# Reading a Nanobody Interface Through Its Replacements

The target is the PRC-barrel domain-containing protein from Thermoplasma, numbered from its first residue: MMDFYSRLIEKPVMSSSGEIIGHVKNFSIDEKWNIVTMIASPASKKYENLPTDDDGNFLIPMANVNVGKDAIVVMNIESIKRSVKQDQGIDPQWFHQ

The binder is a nanobody, numbered straight along its chain rather than by an antibody scheme, and the first template is: QVQLVESGGGLVQAGASLRLSCAASGSDDLLNNSILGWYRQAPGKQRELVAAIFYVFGITNYADSVKGRFTISRDRAKNMVYLQMNSLKPEDTAVYYCNFRHINPARGEESWGQGTQVTVSS

In silico complex, binder last:
């Protein structure tokens, strides 16, 4: 059964200058139930420097997100670096826990 | 700031239902950027998260101990968050608190209600 809320996830994501970045696909949460990262499908190649997941979706920290009435606005987009977490040098000890 | 007022607690028998309400007052900008949730604290125990909702999108999460029995929901027109508690057990006895957190972790904004007592007798 499809979750009715899945249709609400695809809201437009815009830069502070009004350019379309993509559409909301999902959010991630941490162990304390904080929303940590917005996952957005890309709508433009202009933002290829943003961190991405394995499917090519943008990974946008919630610290850069402001939810407006009609759109989600990404603030300070130039400060978002390609995530070191994707390249955090997988620690072999982490996998052997 | 977001202010929170809980209501709906009481004394019930095991197996019964209760619905808790949380009235949230704050600007639309704060509520659009909020995680609202229910915590509970039994005597001598740590306060624990029960359920949370990303207010604007209605995305929910639940503690394992309440999944399938409790439902968090919201009514954005009334600025209300609800906790429907079904199939109540004596282990659910606690003071229940409504909580607000801002989605931006750098803001660190958090508010608590004063709590409402739920007592489930066997």
């Amino acid at each position: 059964m499809m979750d009715f809320y899945s249709r609400l996830i695809e809201k437009p994501v815009m830069s502070s200058s009004g350019e379309i970045i993509g559409h909301v696909k999902n959010f991630s949460i941490d162990e304390k139930w904080n929303i940590v990262t917005m996952i957005a499908s890309p709508a433009s190649k202009k933002y290829e420097n943003l961190p991405t997941d394995d499917d090519g979706n943008f990974l946008i920290p919630m610290a850069n997100v402001n939810v407006g009435k009609d759109a989600i606005v990404v603030m300070n987009i130039e400060s978002i670096k390609r995530s070191v977490k994707q390249d955090q040098g997988i620690d072999p000890q982490w996998f052997h826990q | 700031q977001v202010q929170l007022v809980e209501s709906g607690g009481g004394l019930v028998q095991a197996g019964a239902s209760l619905r808790l309400s949380c009235a949230a007052s704050g600007s639309d900008d704060l509520l659009n950027n909020s995680i609202l949730g229910w915590y509970r604290q039994a005597p001598g125990k740590q306060r624990e998260l029960v359920a949370a909702i990303f207010y604007v999108f209605g995305i929910t999460n639940y503690a394992d101990s309440v999944k399938g029995r409790f439902t968090i929901s919201r009514d954005r027109a009334k600025n209300m968050v609800y906790l429907q508690m079904n199939s109540l057990k004596p282990e659910d006895t606690a003071v229940y608190y409504c909580n607000f957190r801002h989605i931006n972790p750098a803001r660190g904004e958090e508010s608590w209600g004063q709590g409402t007592q739920v007592t489930v007798s066997s």

Every structure here is computed, and so is every effect on binding: each comes from a modelled interface score, and none from an experiment.

## Phe54→Thr

In terms of binding, is the Phe54→Thr variant an improvement or a regression over the template?

Prediction: A regression, and a large one. Phe54 sits in CDR2, where its ring packs against the target's Phe27 and Ile35. With Thr54, the model finds no placement it can trust, so the new contacts cannot be read. A likely reason is that threonine is smaller and more polar, and offers much less greasy surface to those two residues. The template keeps Phe54.

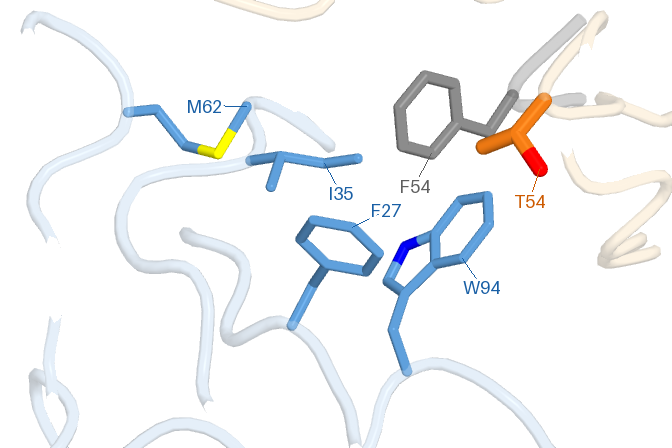
Close-up of Phe54→Thr, with the old side chain in gray, the new one in orange and the target's Phe27, Ile35, Met62 and Trp94 in blue. These views use one predicted model apiece and draw its polar contacts as dashes; the text counts only contacts that most of the models share.

## Ile35→Trp

If Ile35→Trp were the only difference from the template, would predicted binding remain the same?

Prediction: No, it would decrease, by a wide margin. The binder's Ile35, in CDR1, packs on a target residue that is also Ile35. Once tryptophan takes its place, the computed pose is no longer dependable. Tryptophan is far bulkier than isoleucine, so crowding is a plausible cause, though the contacts cannot confirm it. The template is unchanged.

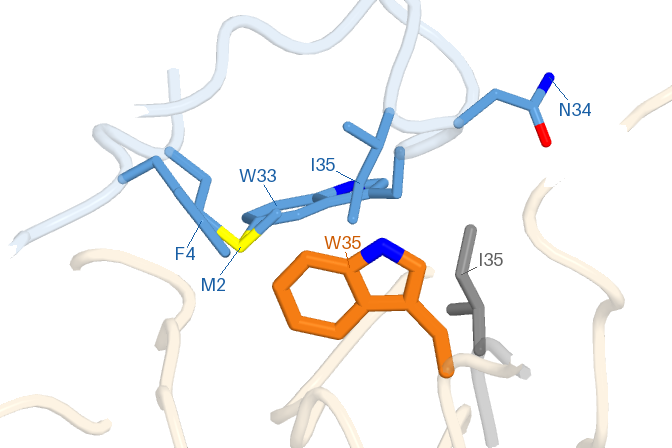
Close-up of Ile35→Trp, with the target's Met2, Phe4, Trp33, Asn34 and Ile35.

## Asn32→Met and Phe54→Met

True or false: making Asn32→Met and Phe54→Met together gives a weaker binder of the target.

Prediction: False; binding barely shifts. In CDR1, Asn32 only grazes the target's Val67 and Gly68, while Met32 lies against Gly68 and Lys69. In CDR2, Met54 keeps both partners of Phe54, the target's Phe27 and Ile35. Methionine is also long and nonpolar, which may be why it can stand in for phenylalanine here. Because the replacements come as a pair, one could still be masking a cost of the other. With no gain to bank, the template keeps Asn32 and Phe54.

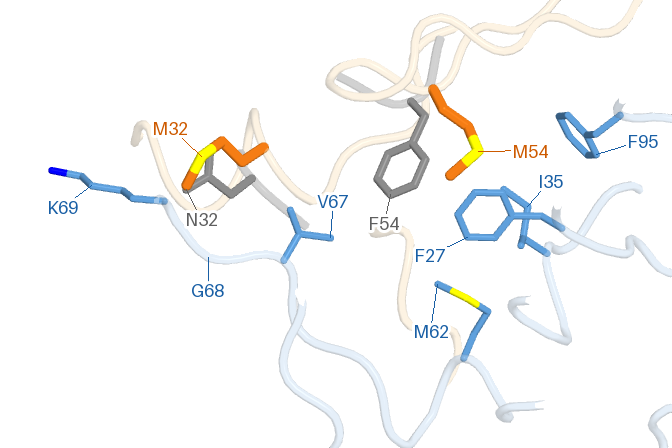
Close-up of Asn32→Met and Phe54→Met, with the target's Phe27, Ile35, Met62, Val67, Gly68, Lys69 and Phe95.

## Ala52→Leu and Asn61→Tyr

For binding to the target, is the variant with Ala52→Leu and Asn61→Tyr an upgrade or a downgrade?

Prediction: A downgrade, and a plain one. Both positions belong to CDR2, and in the template both Ala52 and Asn61 pack on the target's Trp33. The model cannot place the two new side chains with confidence. Each is larger than the one it replaces, so the pair may overfill the space around Trp33. Nothing here separates one replacement's effect from the other's. Neither is carried forward.

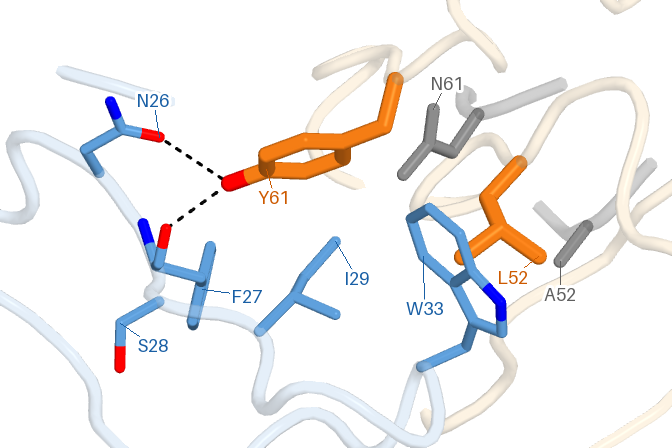
Close-up of Ala52→Leu and Asn61→Tyr, with the target's Asn26, Phe27, Ser28, Ile29 and Trp33.

## Asn33→Thr and Ile103→Thr

True or false: Asn33→Thr together with Ile103→Thr strengthens binding to the target.

Prediction: False; binding gets much weaker. In CDR1, the side chain of Asn33 hydrogen-bonds to the backbone of the target's Val67 and also packs on that residue. In CDR3, Ile103 packs on the target's Met62. The variant's pose is too uncertain to show what either threonine does. One reasonable inference is that a polar threonine suits the greasy Met62 less well than isoleucine does, but the loss belongs to the pair. The template stands.

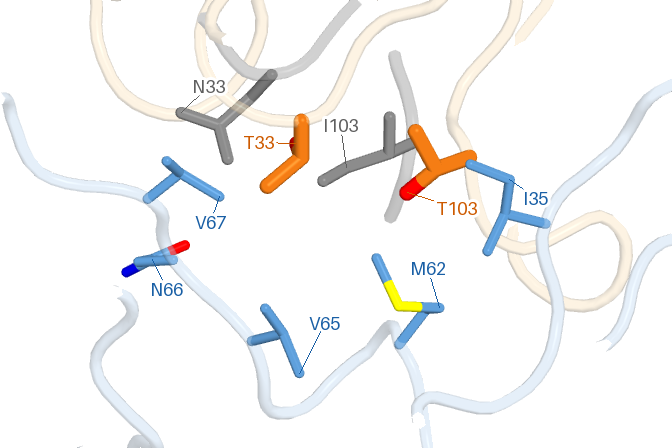
Close-up of Asn33→Thr and Ile103→Thr, with the target's Ile35, Met62, Val65, Asn66 and Val67.

## Phe54→Glu and Pro105→Gln

Could Phe54→Glu and Pro105→Gln, made together, weaken the interaction with the target?

Prediction: Yes, they likely weaken it severely. Phe54 packs on the target's Phe27 and Ile35, and Pro105, in CDR3, packs on the target's Met62 and Ala63. Neither new side chain gets a reliable position. Glutamate brings a negative charge to a nonpolar patch, which is a probable contributor. How much Gln105 adds remains unknown. Both originals stay in the template.

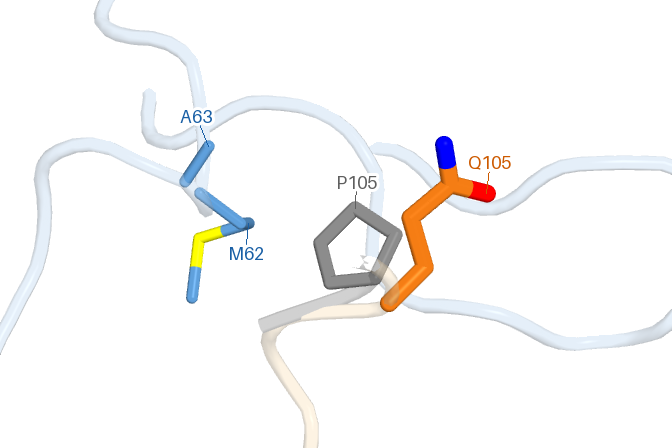
Close-up of Pro105→Gln, with the variant laid onto the earlier design's pose beside the target's Met62 and Ala63.

## Ile59→Met and Thr60→Ser

In terms of binding, is the variant with Ile59→Met and Thr60→Ser an improvement or a regression over the template?

Prediction: An improvement, a plain one. In CDR2, Ile59 packs on the target's Phe27 alone. Met59 keeps that contact and adds the target's Trp94 and Phe95, as might be expected of a longer, nonpolar chain. Next to it, Thr60 has no lasting contact with the target, and Ser60 makes only slight ones with Trp94 and Gln97. The contacts point towards Met59, but the gain is shared. The template now carries Met59 and Ser60.

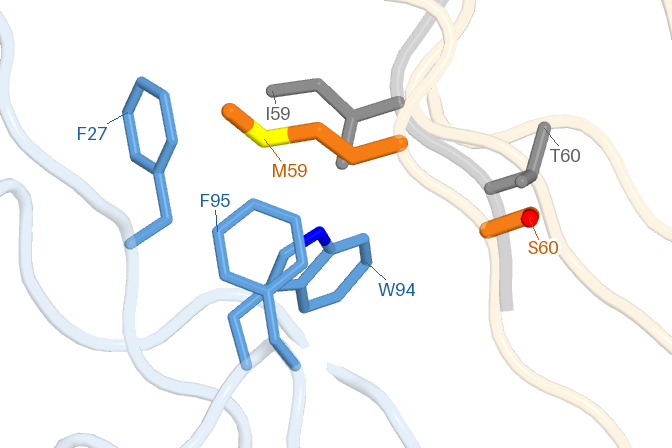
Close-up of Ile59→Met and Thr60→Ser, with the target's Phe27, Trp94 and Phe95.

## Asn32→Asp and Asn33→Gln

If Asn32→Asp and Asn33→Gln were the only differences from the template, would predicted binding remain the same?

Prediction: No, it would decrease. Asn32 now packs on the target's Val67, and Asn33 both packs there and hydrogen-bonds to its backbone. Afterwards, Asp32 and Gln33 give only faint contacts, with Val67 for the first and with Asn66 and Val67 for the second. The binder's Arg101 gains a hydrogen bond to the backbone of the target's Lys32, which evidently does not make up the difference. The lost hydrogen bond at position 33 is a likely part of the cost. The template retains both asparagines.

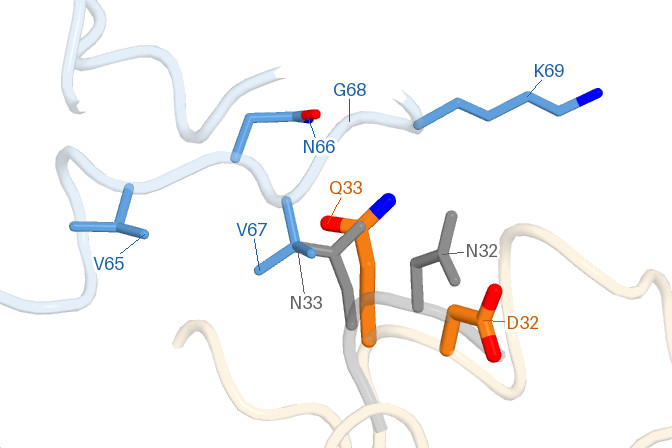
Close-up of Asn32→Asp and Asn33→Gln, with the target's Val65, Asn66, Val67, Gly68 and Lys69.

## Phe57→Trp and Asn61→Pro

True or false: Phe57→Trp and Asn61→Pro together make the nanobody a weaker binder of the target.

Prediction: True, it becomes much weaker. Phe57, in CDR2, packs among the target's Leu8, Phe27 and Ile72, and Asn61 packs on the target's Trp33. The variant has no trustworthy pose. Tryptophan is larger than phenylalanine and may not fit the same pocket, while proline restricts the backbone. Either could be responsible. The template does not change.

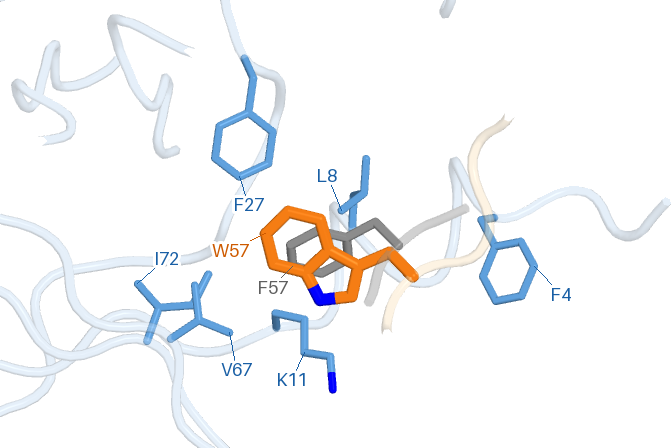
Close-up of Phe57→Trp, with the target's Phe4, Leu8, Lys11, Phe27, Val67 and Ile72.

## Leu36→Met and Met59→Ile

For binding to the target, is the variant with Leu36→Met and Met59→Ile an upgrade or a downgrade?

Prediction: A downgrade. Position 36, in CDR1, has no lasting contact with the target before or after. At position 59, Met59 touches the target's Phe27, Trp94 and Phe95, whereas Ile59 packs on Leu8 and Trp94. The shorter side chain gives up two aromatic partners and gains one aliphatic one, which may account for the loss. An indirect effect of Met36 cannot be excluded. Met59 and Leu36 remain in the template.

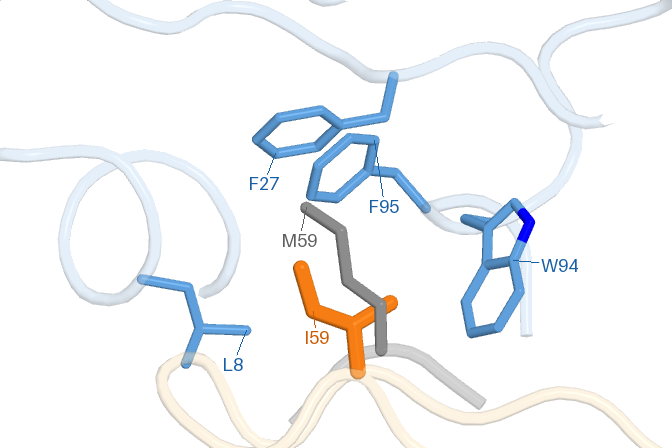
Close-up of Met59→Ile, with the target's Leu8, Phe27, Trp94 and Phe95.

## Ser60→Val and Ile103→Val

True or false: Ser60→Val together with Ile103→Val strengthens binding to the target.

Prediction: True, binding improves. Ser60 only skims the target's Trp94 and Gln97, while the backbone of Val60 hydrogen-bonds with the backbone of His96. In CDR3, Val103 keeps Ile103's contact with the target's Met62 and adds Ile35. Nearby, Asn104 gains a hydrogen bond to the backbone of the target's Val65. Valine is nonpolar like isoleucine, so position 103 keeps its greasy character. The two replacements share the credit, and both join the template.

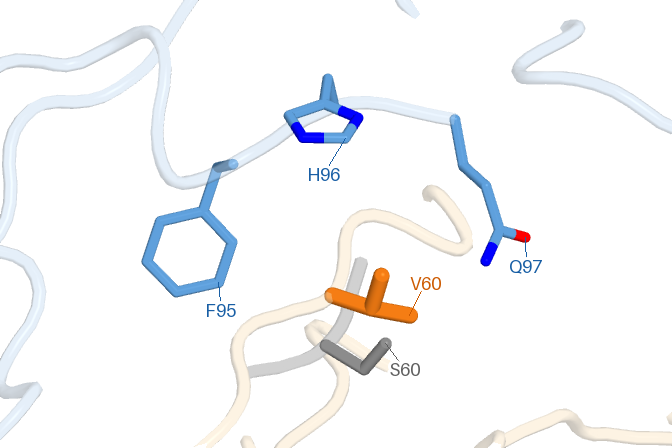
Close-up of Ser60→Val, with the target's Phe95, His96 and Gln97.

## Gly58→Phe and Arg101→Ile

Could Gly58→Phe and Arg101→Ile, made together, weaken the interaction with the target?

Prediction: Yes, they likely weaken it greatly. Gly58, in CDR2, makes no lasting contact with the target. Arg101, in CDR3, hydrogen-bonds to the target's Asn34. The variant's pose is not clear enough to interpret, but isoleucine's side chain cannot form a hydrogen bond, so that link would be lost. Placing a large ring at position 58 may also do harm. The template keeps Gly58 and Arg101.

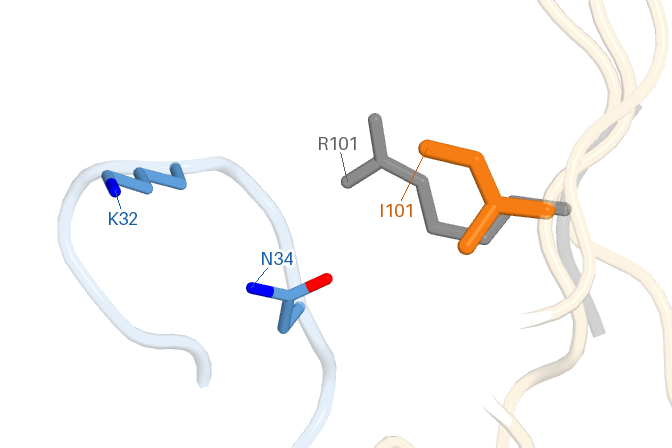
Close-up of Arg101→Ile, with the target's Lys32 and Asn34.

## Phe57→Tyr and Asn104→Gln

In terms of binding, is the variant with Phe57→Tyr and Asn104→Gln an improvement or a regression over the template?

Prediction: A regression. Tyr57 keeps Phe57's contacts with the target's Phe27 and Ile72 and adds Leu8 and Ile9. The binder's Ile35 also picks up the target's Asn34. Gln104, however, holds only the hydrogen bond to the backbone of Val65, where Asn104 also bonds to the backbone of Ala63 and packs on that residue. That loss is a plausible reason, and it shows that more contacts do not guarantee a better prediction. Tyr57's own effect stays hidden. The template is kept.

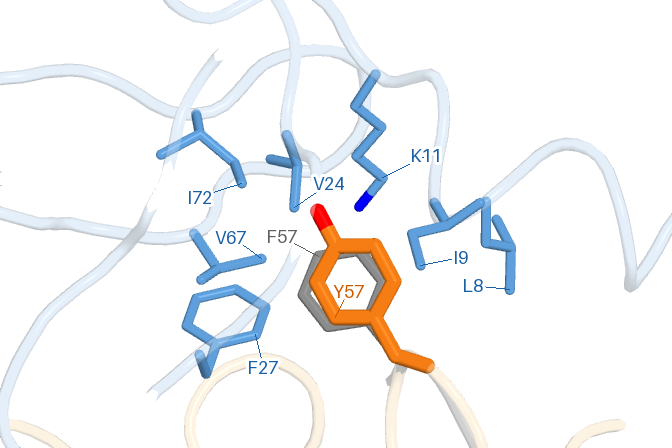
Close-up of Phe57→Tyr, with the target's Leu8, Ile9, Lys11, Val24, Phe27, Val67 and Ile72.

## Ala52→Ser and Phe57→Gly

If Ala52→Ser and Phe57→Gly were the only differences from the template, would predicted binding remain the same?

Prediction: No, it would decrease sharply. Ala52 packs on the target's Trp33, and Phe57 on the target's Phe27 and Ile72. The model gives neither replacement a firm position. Glycine has no side chain to fill the space left by a phenylalanine ring, which probably matters, though Ser52 could contribute too. Both replacements are dropped.

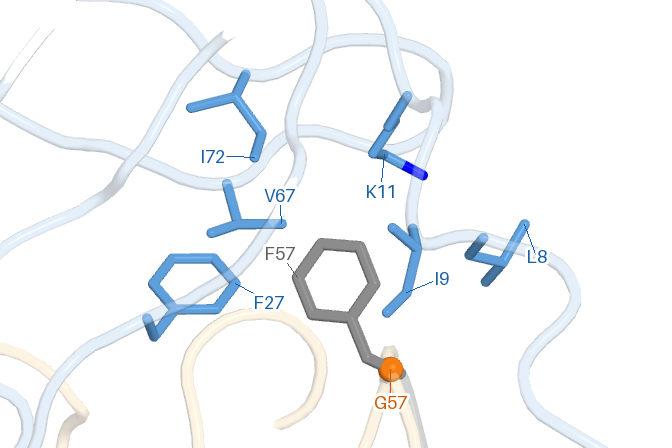
Close-up of Phe57→Gly, with the variant laid onto the earlier design's pose beside the target's Leu8, Ile9, Lys11, Phe27, Val67 and Ile72.

## Phe54→Tyr

True or false: Phe54→Tyr makes the nanobody a weaker binder of the target.

Prediction: True, it becomes far weaker. Phe54 still packs on the target's Phe27 and Ile35, and Tyr54 is not placed reliably. Tyrosine keeps the aromatic ring but adds a polar hydroxyl, which may be poorly suited to these nonpolar neighbors. Being aromatic is evidently not enough at this position. Phe54 stays in the template.

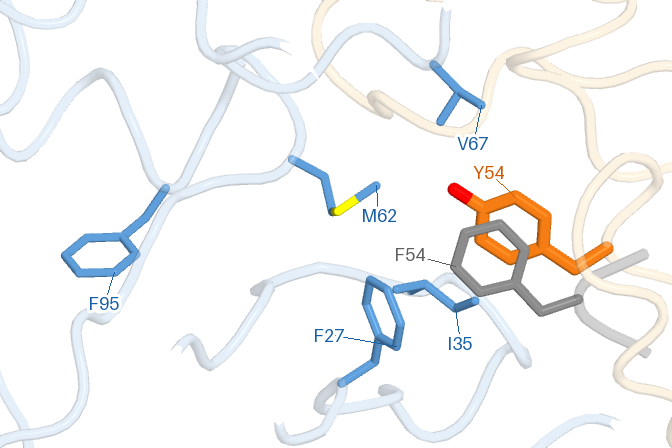
Close-up of Phe54→Tyr, with the target's Phe27, Ile35, Met62, Val67 and Phe95.

## Phe54→Ile

For binding to the target, is the Phe54→Ile variant an upgrade or a downgrade?

Prediction: A downgrade, and a large one. Ile54 keeps both of Phe54's partners, the target's Phe27 and Ile35, and the binder's Phe57 gains Val24. The losses lie elsewhere: Asn32 no longer packs on Val67, Asn104 loses its hydrogen bond to the backbone of Val65, and Pro105 leaves Ala63. Isoleucine is shorter than phenylalanine, so it may support the surrounding interface less well. The template again keeps Phe54.

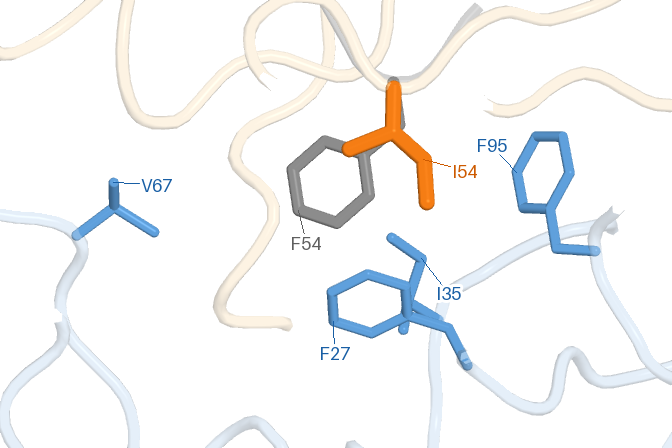
Close-up of Phe54→Ile, with the target's Phe27, Ile35, Val67 and Phe95.

## Ile35→Ser

True or false: Ile35→Ser strengthens binding to the target.

Prediction: True, binding improves. The binder's Ile35 packs on the target's Ile35, while Ser35 barely reaches it. The contacts alone therefore do not explain the gain. Serine is smaller and more polar, so relief of a poor fit is possible, but that remains a guess. As the only replacement made, it does earn the predicted gain outright, and Ser35 enters the template.

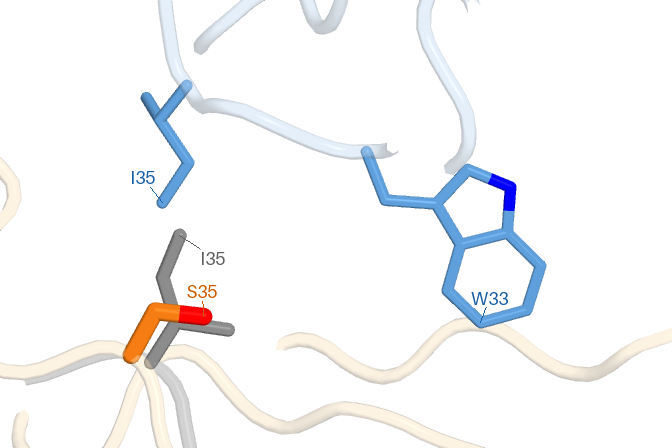
Close-up of Ile35→Ser, with the target's Trp33 and Ile35.

## The resulting design

The best design overall differs from the starting nanobody by Ile35→Ser, Ile59→Met, Thr60→Val and Ile103→Val. It is predicted to bind far better than the start, with moderate confidence in its modelled interface: QVQLVESGGGLVQAGASLRLSCAASGSDDLLNNSSLGWYRQAPGKQRELVAAIFYVFGMVNYADSVKGRFTISRDRAKNMVYLQMNSLKPEDTAVYYCNFRHVNPARGEESWGQGTQVTVSS

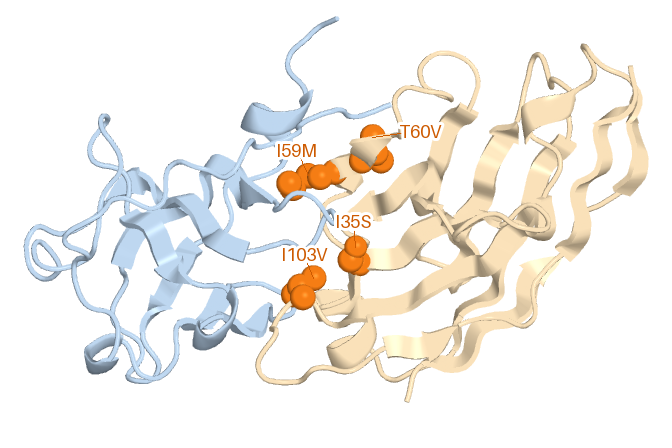
The whole final complex, with the target in pale blue, the binder in pale orange and the side chains that differ from the start as orange spheres.

## What does this target want from a binder?

The predictions favor a greasy CDR2 centered on Phe54 and Phe57. Position 54 faces the target's Phe27 and Ile35 and wants a large, nonpolar side chain. Thr, Tyr and Ile each fare far worse there alone, and Glu does so in company; Met holds level, though only alongside Asn32→Met. At position 57, Phe is the safest choice, since Trp, Tyr and Gly all appear in losing pairs.

Met looks better than Ile at position 59, near the target's Phe27, Trp94 and Phe95, though other changes accompany both comparisons. Val60 is favored as part of a pair, and in the final model its backbone hydrogen-bonds with that of Phe95. Around the target's Trp33, Ala52 and Asn61 are best left alone, as every pair that alters them loses.

In CDR1, the predictions favor a small serine at position 35 and disfavor a bulky tryptophan. Asn33 deserves keeping for its hydrogen bond to the backbone of Val67, although its replacements were only tried in pairs. In CDR3, Arg101 and Asn104 supply polar links to the target's loop at Lys32 and Asn34 and to the backbone of Ala63 and Val65. Between them, position 103 seems to want a compact nonpolar side chain against Met62, such as Val, and Pro105 packs close by.

What to avoid, then, is charge or added polarity at position 54, excess bulk at position 35, and the loss of side chains that hydrogen-bond to the target. Contact counting alone is a poor guide: Ile54 keeps its partners and still loses, while Ser35 gives up contact and gains.